# Fitting a nanobody to the UPF0102 protein DRI71_00315

How do you cover a surface where acidic and greasy side chains sit side by side? On the Bacteroidota UPF0102 protein DRI71_00315, this site mixes helical glutamates with leucine, valine and isoleucine, flanked by strands and loops. A binder has to bury nonpolar surface without stripping water from polar groups and leaving them unpaired.

Target sequence: MINRKRIGDRGEDNAVNFLLANGYEVLQRNFRFGRGEVDIIAQKSEILVFIEVKTRKNTNYGYPETFLSEPQQERIHLAAEEYVIQNKWQGNIRFDIISILWDADTSNFEHFEDAF

Starting nanobody (VHH): QVQLVETGGGLVQPGGSLRLSCTASGFTYPILRMTWYRQAPGKQRELVAVIYFHRGKTNYTDSVRGRFTISRDNTKNMVYLQMNSLKPEDTAVYYCNVNSGGSWGQGTQVTVSS

Predicted complex (target, then binder):
Amino acid sequence: MINRKRIGDRGEDNAVNFLLANGYEVLQRNFRFGRGEVDIIAQKSEILVFIEVKTRKNTNYGYPETFLSEPQQERIHLAAEEYVIQNKWQGNIRFDIISILWDADTSNFEHFEDAF
Amino acid sequence: QVQLVETGGGLVQPGGSLRLSCTASGFTYPILRMTWYRQAPGKQRELVAVIYFHRGKTNYTDSVRGRFTISRDNTKNMVYLQMNSLKPEDTAVYYCNVNSGGSWGQGTQVTVSS
């Protein structure tokens, strides 16, 4: 019996490993503040990146915006606003989506930079 | 220490136009977005328009979509709200806000009277 929480944790763990392999420093995971929430906060060069991980199954969504509803995007923006205040970040920011397409026992990663 | 100054309100006839301005200062952190809200007497403050600084993406509440345009000066912490085809139901005090923060300015009154 597959634990749904463990499936979600495996997807996020895989996204972190993907980011590390691509030269990102992972700063924080599962950041929450008030209504704000974001899966991964990472940095590459001088850009602070707020990343949401989406696990999909056998679906062809062509546009990153269709992965996240407007309320979900708002929660991530709120998290980013609080994080930059708490950490006194003054540089550029970016919002990304990592999509993990689950097909049987395999997964394929797609990293949408500047997705929203 | 955080200062928000709204200007440009006034009395206008239905169908008229106004352009609101908002200046933000005194922040010790980057501005990621600016939002216009409005509040009519006896009503809750409601979102009108938002602009996100990192991509320039905008969004509007349905009642103003196509009539109002939010924009910003890329070199300043200033944001504008161009209001066209004004209706009596647009009558309210208009406020700007930074990063959904808790600081508010005095607002600027918009009155649309037939």
């Amino acid at each position: 019996m597959i634990n749904r929480k463990r499936i979600g944790d495996r997807g996020e763990d895989n996204a972190v490993n993907f980011l590390l392999a691509n030269g990102y420093e992972v700063l924080q995971r599962n950041f929450r503040f008030g209504r704000g929430e974001v899966d991964i906060i990472a940095q590459k060069s001088e850009i602070l990146v707020f990343i949401e991980v989406k696990t999909r199954k056998n679906t062809n969504y062509g546009y990153p915006e269709t992965f996240l509803s407007e309320p979900q995007q708002e929660r991530i923006h709120l998290a980013a606003e609080e994080y930059v205040i708490q950490n006194k970040w003054q540089g550029n920011i970016r919002f990304d989506i990592i999509s993990i397409l689950w097909d049987a026992d395999t997964s394929n990663f797609e990293h949408f930079e500047d997705a929203f | 220490q955080v200062q928000l100054v709204e200007t440009g309100g006034g009395l206008v006839q239905p169908g008229g136009s106004l352009r609101l301005s908002c200046t933000a200062s005194g922040f010790t952190y980057p501005i990621l977005r600016m939002t216009w809200y409005r509040q009519a007497p006896g009503k809750q403050r409601e979102l009108v328009a938002v602009i996100y600084f990192h991509r320039g993406k905008t969004n509007y509440t349905d009642s103003v979509r196509g009539r109002f345009t939010i924009s910003r000066d890329n070199t300043k912490n200033m944001v504008y709200l161009q209001m066209n085809s004004l209706k009596p139901e647009d009558t309210a005090v208009y406020y700007c806000n930074v990063n959904s923060g808790g600081s508010w300015g005095q607002g600027t009154q918009v009155t649309v009277s037939s």

Every complex here was modeled, so structures and binding outcomes alike are predictions rather than measurements. Numbering is sequential along each chain, with no antibody scheme applied. Each variant was built from and compared with the baseline, meaning the best design up to that point.

## P30I+S100R+G102D

The P30I+S100R+G102D variant, built from the starting design, was predicted to be the stronger binder and became the baseline. In CDR1, P30 had rested against target V84, W89 and Q90. I30 stayed against V84 and Q90 and added a main-chain hydrogen bond with the W89 backbone.

In CDR3, S100 had only grazed target L78 and E81, whereas R100 reached target F33 and hydrogen-bonded to E81 through its backbone. Binder position 102 made no consistent contact either way. With three changes arriving together, this comparison could not assign the credit.

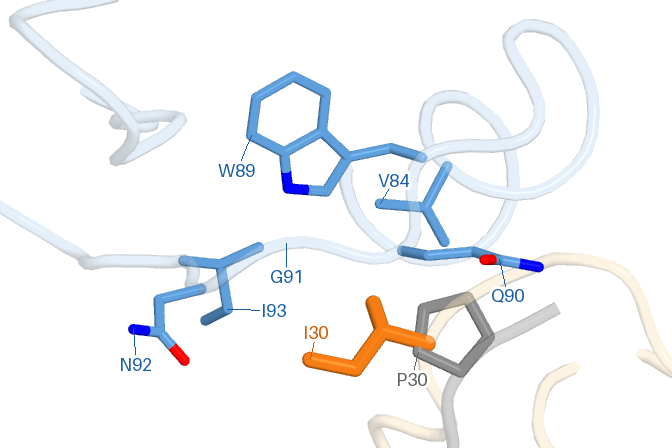
P30I near target V84, W89 and Q90, with the old side chain gray, the new one orange and target residues blue. Only one of the repeated predictions is pictured each time, with dashes for its possible hydrogen bonds; only those that persist from model to model count as bonds in the text.

## R33Q+Y52F+R55L

The set R33Q+Y52F+R55L fell far short of the baseline in predicted binding and was dropped. Binder R33 had formed a salt bridge with target E81, binder Y52 had leaned on target H77, and binder R55 had engaged target F116 and the D114 backbone.

The variant could not be placed reliably, so there were no new contacts to read. Removing two positive charges opposite an acidic surface was a plausible cause, although no change was isolated.

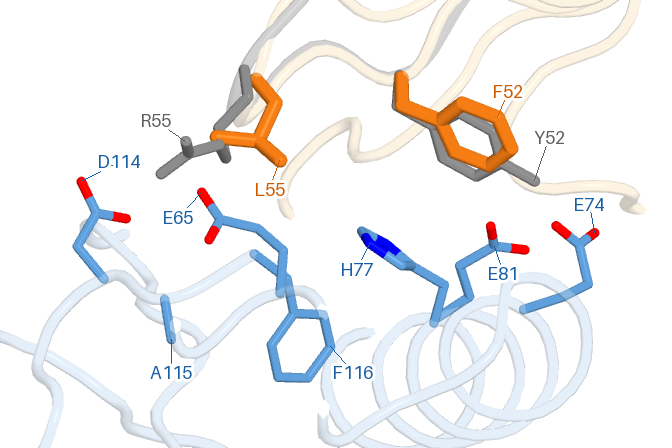
R55L and Y52F, laid onto the earlier design's pose, near target H77, D114 and F116.

## R55Y

With R55Y in CDR2, modeled affinity decreased, so arginine stayed. R55 had lain against target F116 and hydrogen-bonded to the D114 backbone. Tyrosine instead met target Q73, E74 and H77, with hydrogen bonds to H77 and the E70 backbone, while binder Y52 lost H77. The new helix contacts apparently did not compensate for leaving the target's C-terminal loop.

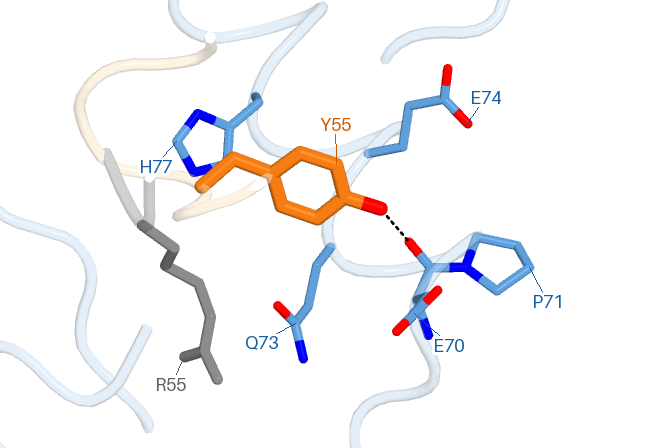
R55Y, with the old binder laid onto the new pose, near target E70, Q73, E74 and H77.

## T28P

Introducing T28P increased predicted affinity, and the change was carried forward. T28 had contacted target K88 and made a backbone hydrogen bond to Q90, while proline merely brushed K88, W89 and Q90. Elsewhere, binder R55 gained a hydrogen bond to the target A115 backbone, and binder R100 settled against target E81.

The local contacts did not explain the gain. Proline restricts backbone rotation, so it may have held CDR1 in a useful shape.

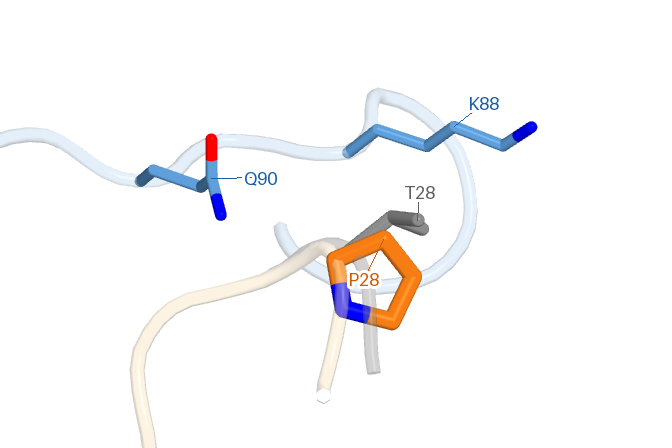
T28P beside target K88 and Q90.

## I30P

With I30P, the binder was expected to bind far less tightly, and the reversion was discarded. I30 had touched target V84, W89 and Q90 and paired its backbone with that of W89. Proline kept only V84.

This variant isolated position 30 from the earlier triple change. Proline has no amide hydrogen to donate and constrains the loop, either of which could have cost the main-chain pairing. The same residue that helped at binder position 28 therefore hurt just two positions away.

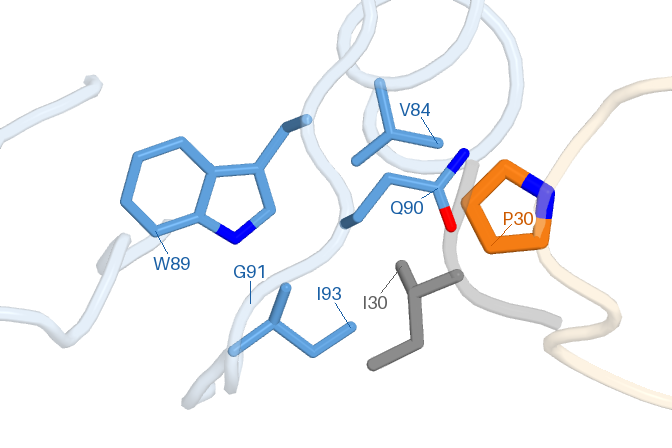
I30P beside target V84, W89 and Q90.

## P28L

The P28L variant came out as the weaker binder in the prediction, so proline remained. Leucine made firmer contact with target K88 than proline had. However, binder R55 lost its bond to the target A115 backbone and binder R100 stopped resting on target E81, the same interactions that had appeared with T28P. That fitted the idea that this position mattered more for loop shape than for direct contact.

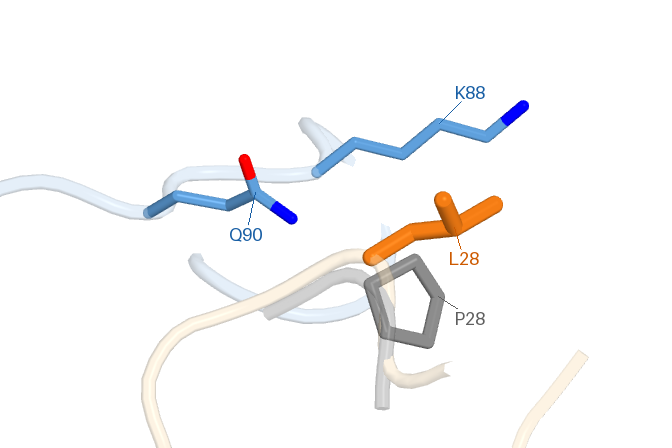
P28L beside target K88 and Q90.

## Y29R

Y29R underperformed the baseline by a wide margin in computed binding and was not kept. Tyrosine had lain across target V84, I85 and K88, and the arginine variant yielded no trustworthy placement. An aromatic ring suits aliphatic side chains and the hydrocarbon stem of a lysine. Arginine probably covered them less well while bringing a like charge toward target K88.

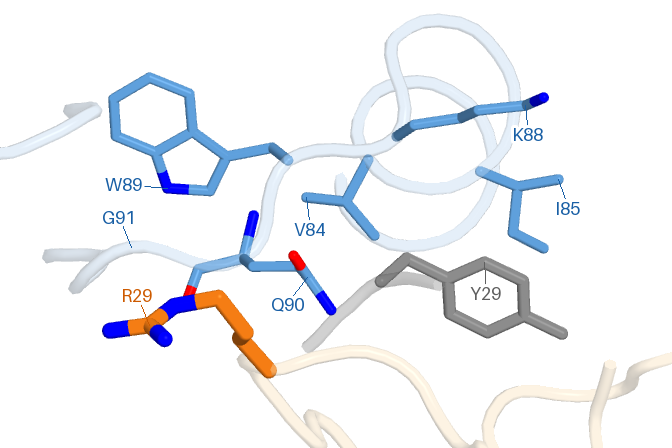
Y29R, laid onto the earlier design's pose, near target V84, I85 and K88.

## F27Y+L32F+R55K

For F27Y+L32F+R55K, predicted affinity decreased, and the baseline stood. Binder Y27 preserved the backbone hydrogen bond to target Q90. Binder F32 retained leucine's contacts with target A80, E81 and I93 but exchanged V84 for F95.

Binder K55 still touched target F116, but a hydrogen bond to the D114 backbone replaced arginine's E65 salt bridge and A115 backbone bond. Extra bulk at binder position 32 or loss of the guanidinium at 55 could have been responsible, but the combination left that open.

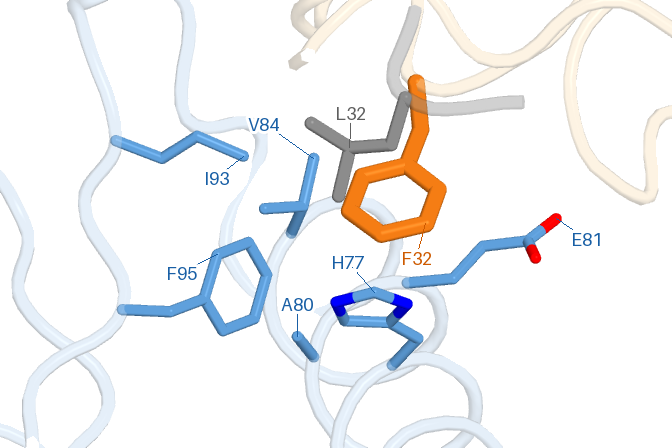
L32F among target A80, E81, V84, I93 and F95.

## R55I

Introducing R55I lowered modeled affinity, and the change was set aside. Isoleucine remained against target F116 but could not reproduce arginine's salt bridge to E65 or hydrogen bond to the A115 backbone. Binder N99 and R100 also lost contacts with target E81. Together with R55Y, this suggested that the position benefited from arginine's combination of reach, charge and hydrogen-bond donors.

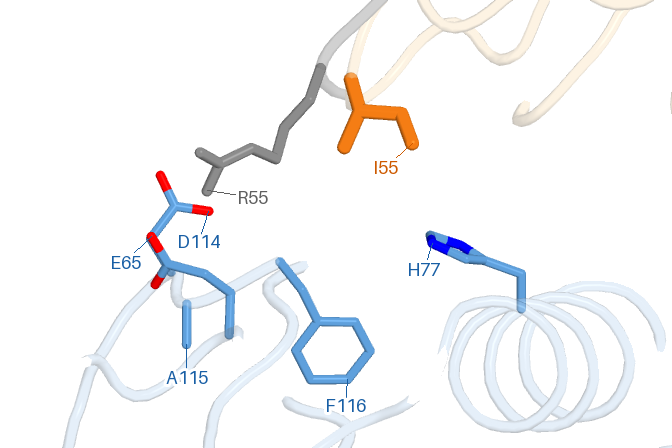
R55I near target E65, D114, A115 and F116.

## F27V

With F27V, the binder was expected to bind about as before, and the baseline kept phenylalanine. F27 had hydrogen-bonded to target Q90 through its backbone. Valine only skimmed Q90, but the backbone of binder P28 picked up a bond to it. The aromatic ring seemed to contribute little to the interface.

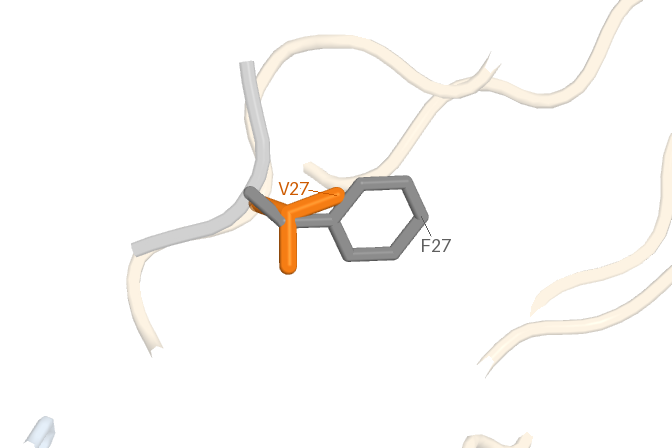
F27V, with no target residue close enough to be drawn.

## N99Y

The N99Y variant was computed to be the stronger binder and became the new baseline. Asparagine had touched only target E81. Tyrosine spread across target L78, E81, E82 and I85 and hydrogen-bonded to E82.

That chemistry plausibly suited the mixed helix face, with a ring to cover nonpolar surface and a hydroxyl to partner a carboxylate. The interface also shifted elsewhere: binder K57 gained a salt bridge with target E74, while binder L32, Y52 and H54 gave up some packing.

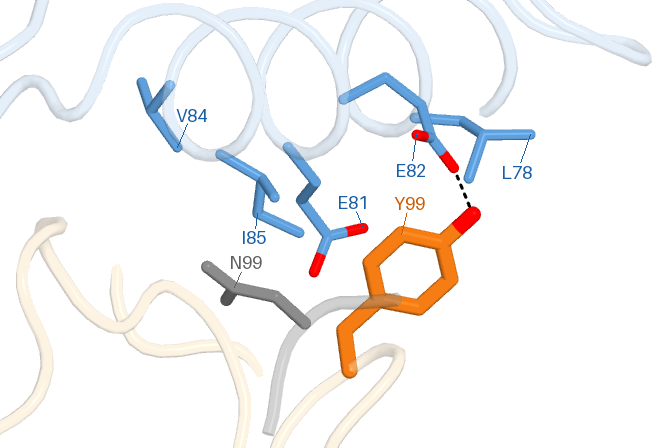
N99Y near target L78, E81, E82 and I85.

## R33N

R33N trailed the baseline badly in predicted binding and was rejected. The salt bridge from binder R33 to target E81 became a hydrogen bond from asparagine, with no other contacts altered. A short, neutral donor was apparently a poor replacement for a positive charge beside this glutamate. That also made R33Q a reasonable suspect in the earlier triple change.

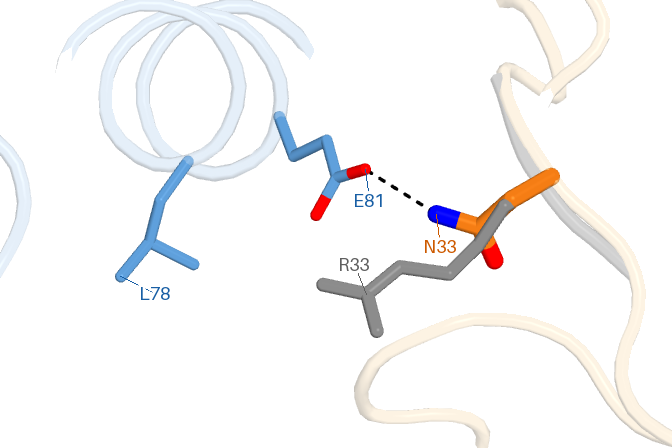
R33N beside target L78 and E81.

## R100F

With R100F on the binder, computed affinity decreased, so arginine was retained. In this baseline, R100 lay along target E82 and I85 and formed a salt bridge with E82. Phenylalanine touched both and also reached target F33 and E81, but could not pair charges. Binder Y99 lost target I85, and target E74 switched its salt bridge from binder K57 to binder R33. Broader nonpolar contact seemingly failed to repay the lost E82 ion pair.

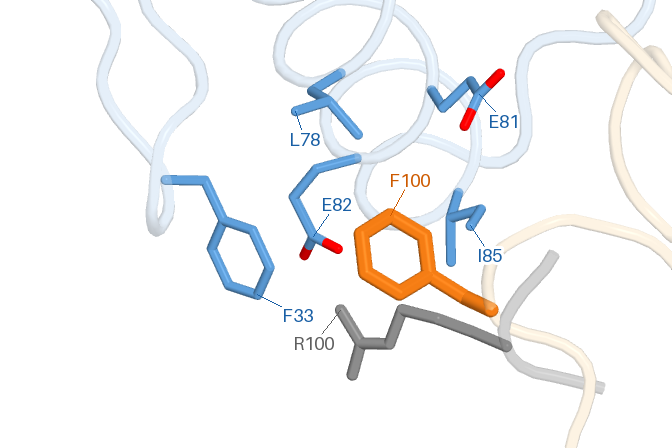
R100F near target F33, E81, E82 and I85.

## K57R

Introducing K57R left predicted affinity essentially unchanged, and lysine stayed. K57 had formed salt bridges with target E70 and E74, while arginine paired with E74 alone. Either cation appeared adequate near this acidic patch, although no neutral replacement tested whether the charge was necessary.

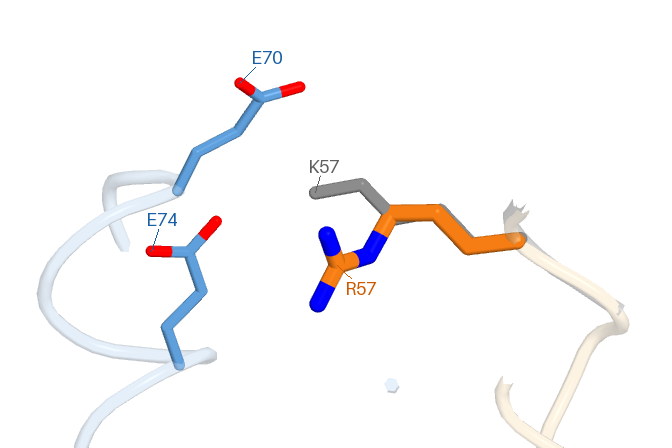
K57R beside target E70 and E74.

## I30P in the Y99 background

With I30P added to the Y99 baseline, the binder was expected to hold the target far more weakly, and isoleucine stayed. Proline again kept target V84 while losing the Q90 contact and the backbone pairing with W89. Binder F27 also lost its bond to target Q90, and binder Y29 left target K88. The improved CDR3 apparently could not compensate for a loosened CDR1.

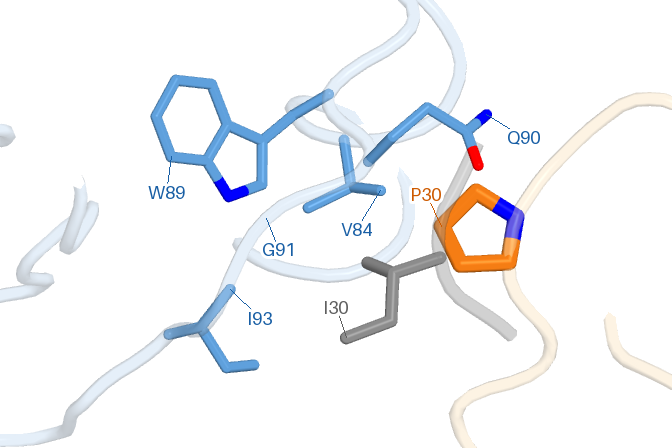
I30P near target V84, W89, Q90 and I93.

## Y29R in the Y99 background

The Y29R variant built from the Y99 baseline was predicted to be much the weaker binder and was dropped. This time arginine could be placed, and it touched target I85 and K88 just as tyrosine had. Elsewhere, binder F27 lost its hydrogen bond to target Q90, and binder K57 its salt bridge with target E70.

The unchanged local partners did not explain so large a loss. Poorer nonpolar coverage and repulsion from target K88 remained plausible reasons.

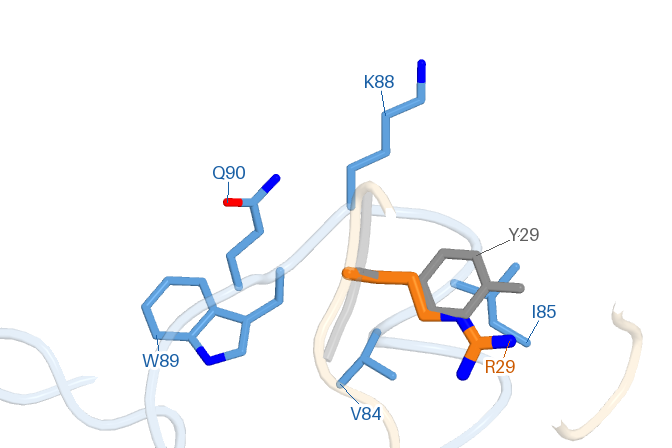
Y29R near target V84, I85 and K88.

## The design with T28P+P30I+N99Y+S100R+G102D

The best design overall was the one produced by N99Y. It was predicted to bind far better than the start, and its interface was modeled with confidence.

Final sequence: QVQLVETGGGLVQPGGSLRLSCTASGFPYIILRMTWYRQAPGKQRELVAVIYFHRGKTNYTDSVRGRFTISRDNTKNMVYLQMNSLKPEDTAVYYCNVYRGDSWGQGTQVTVSS

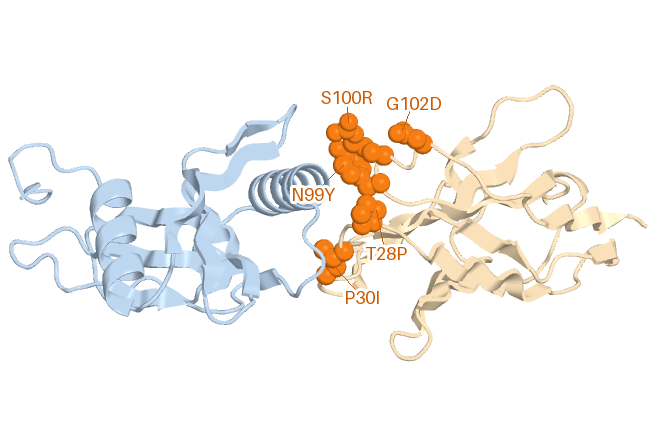
The whole final complex, with the target pale blue, the binder pale orange and side chains that differ from the start as orange spheres.

## What this target wants from a binder

In CDR1, the predictions favored aromatic Y29 against target I85 and K88, and nonpolar I30 against target V84 with its backbone free to pair with W89. Proline was preferred at binder position 28, possibly for loop shape, while position 27 tolerated valine.

Along the helix, they favored binder Y99 spanning the mixed surface, with cations facing the glutamates: binder R33 at target E81, binder R100 at target E82, and lysine or arginine at binder position 57 near target E74. Binder R55 was preferred at the target's C-terminal loop. Binder L32 and H54 contacted target I93 and F95 respectively, but neither was tested alone, and neither was G102D.

The predictions argued most strongly against proline at binder position 30, arginine at 29 and neutralizing R33. They also disfavored trading R55 or R100 for the aromatic or aliphatic residues tried, even when the replacement touched more of the target.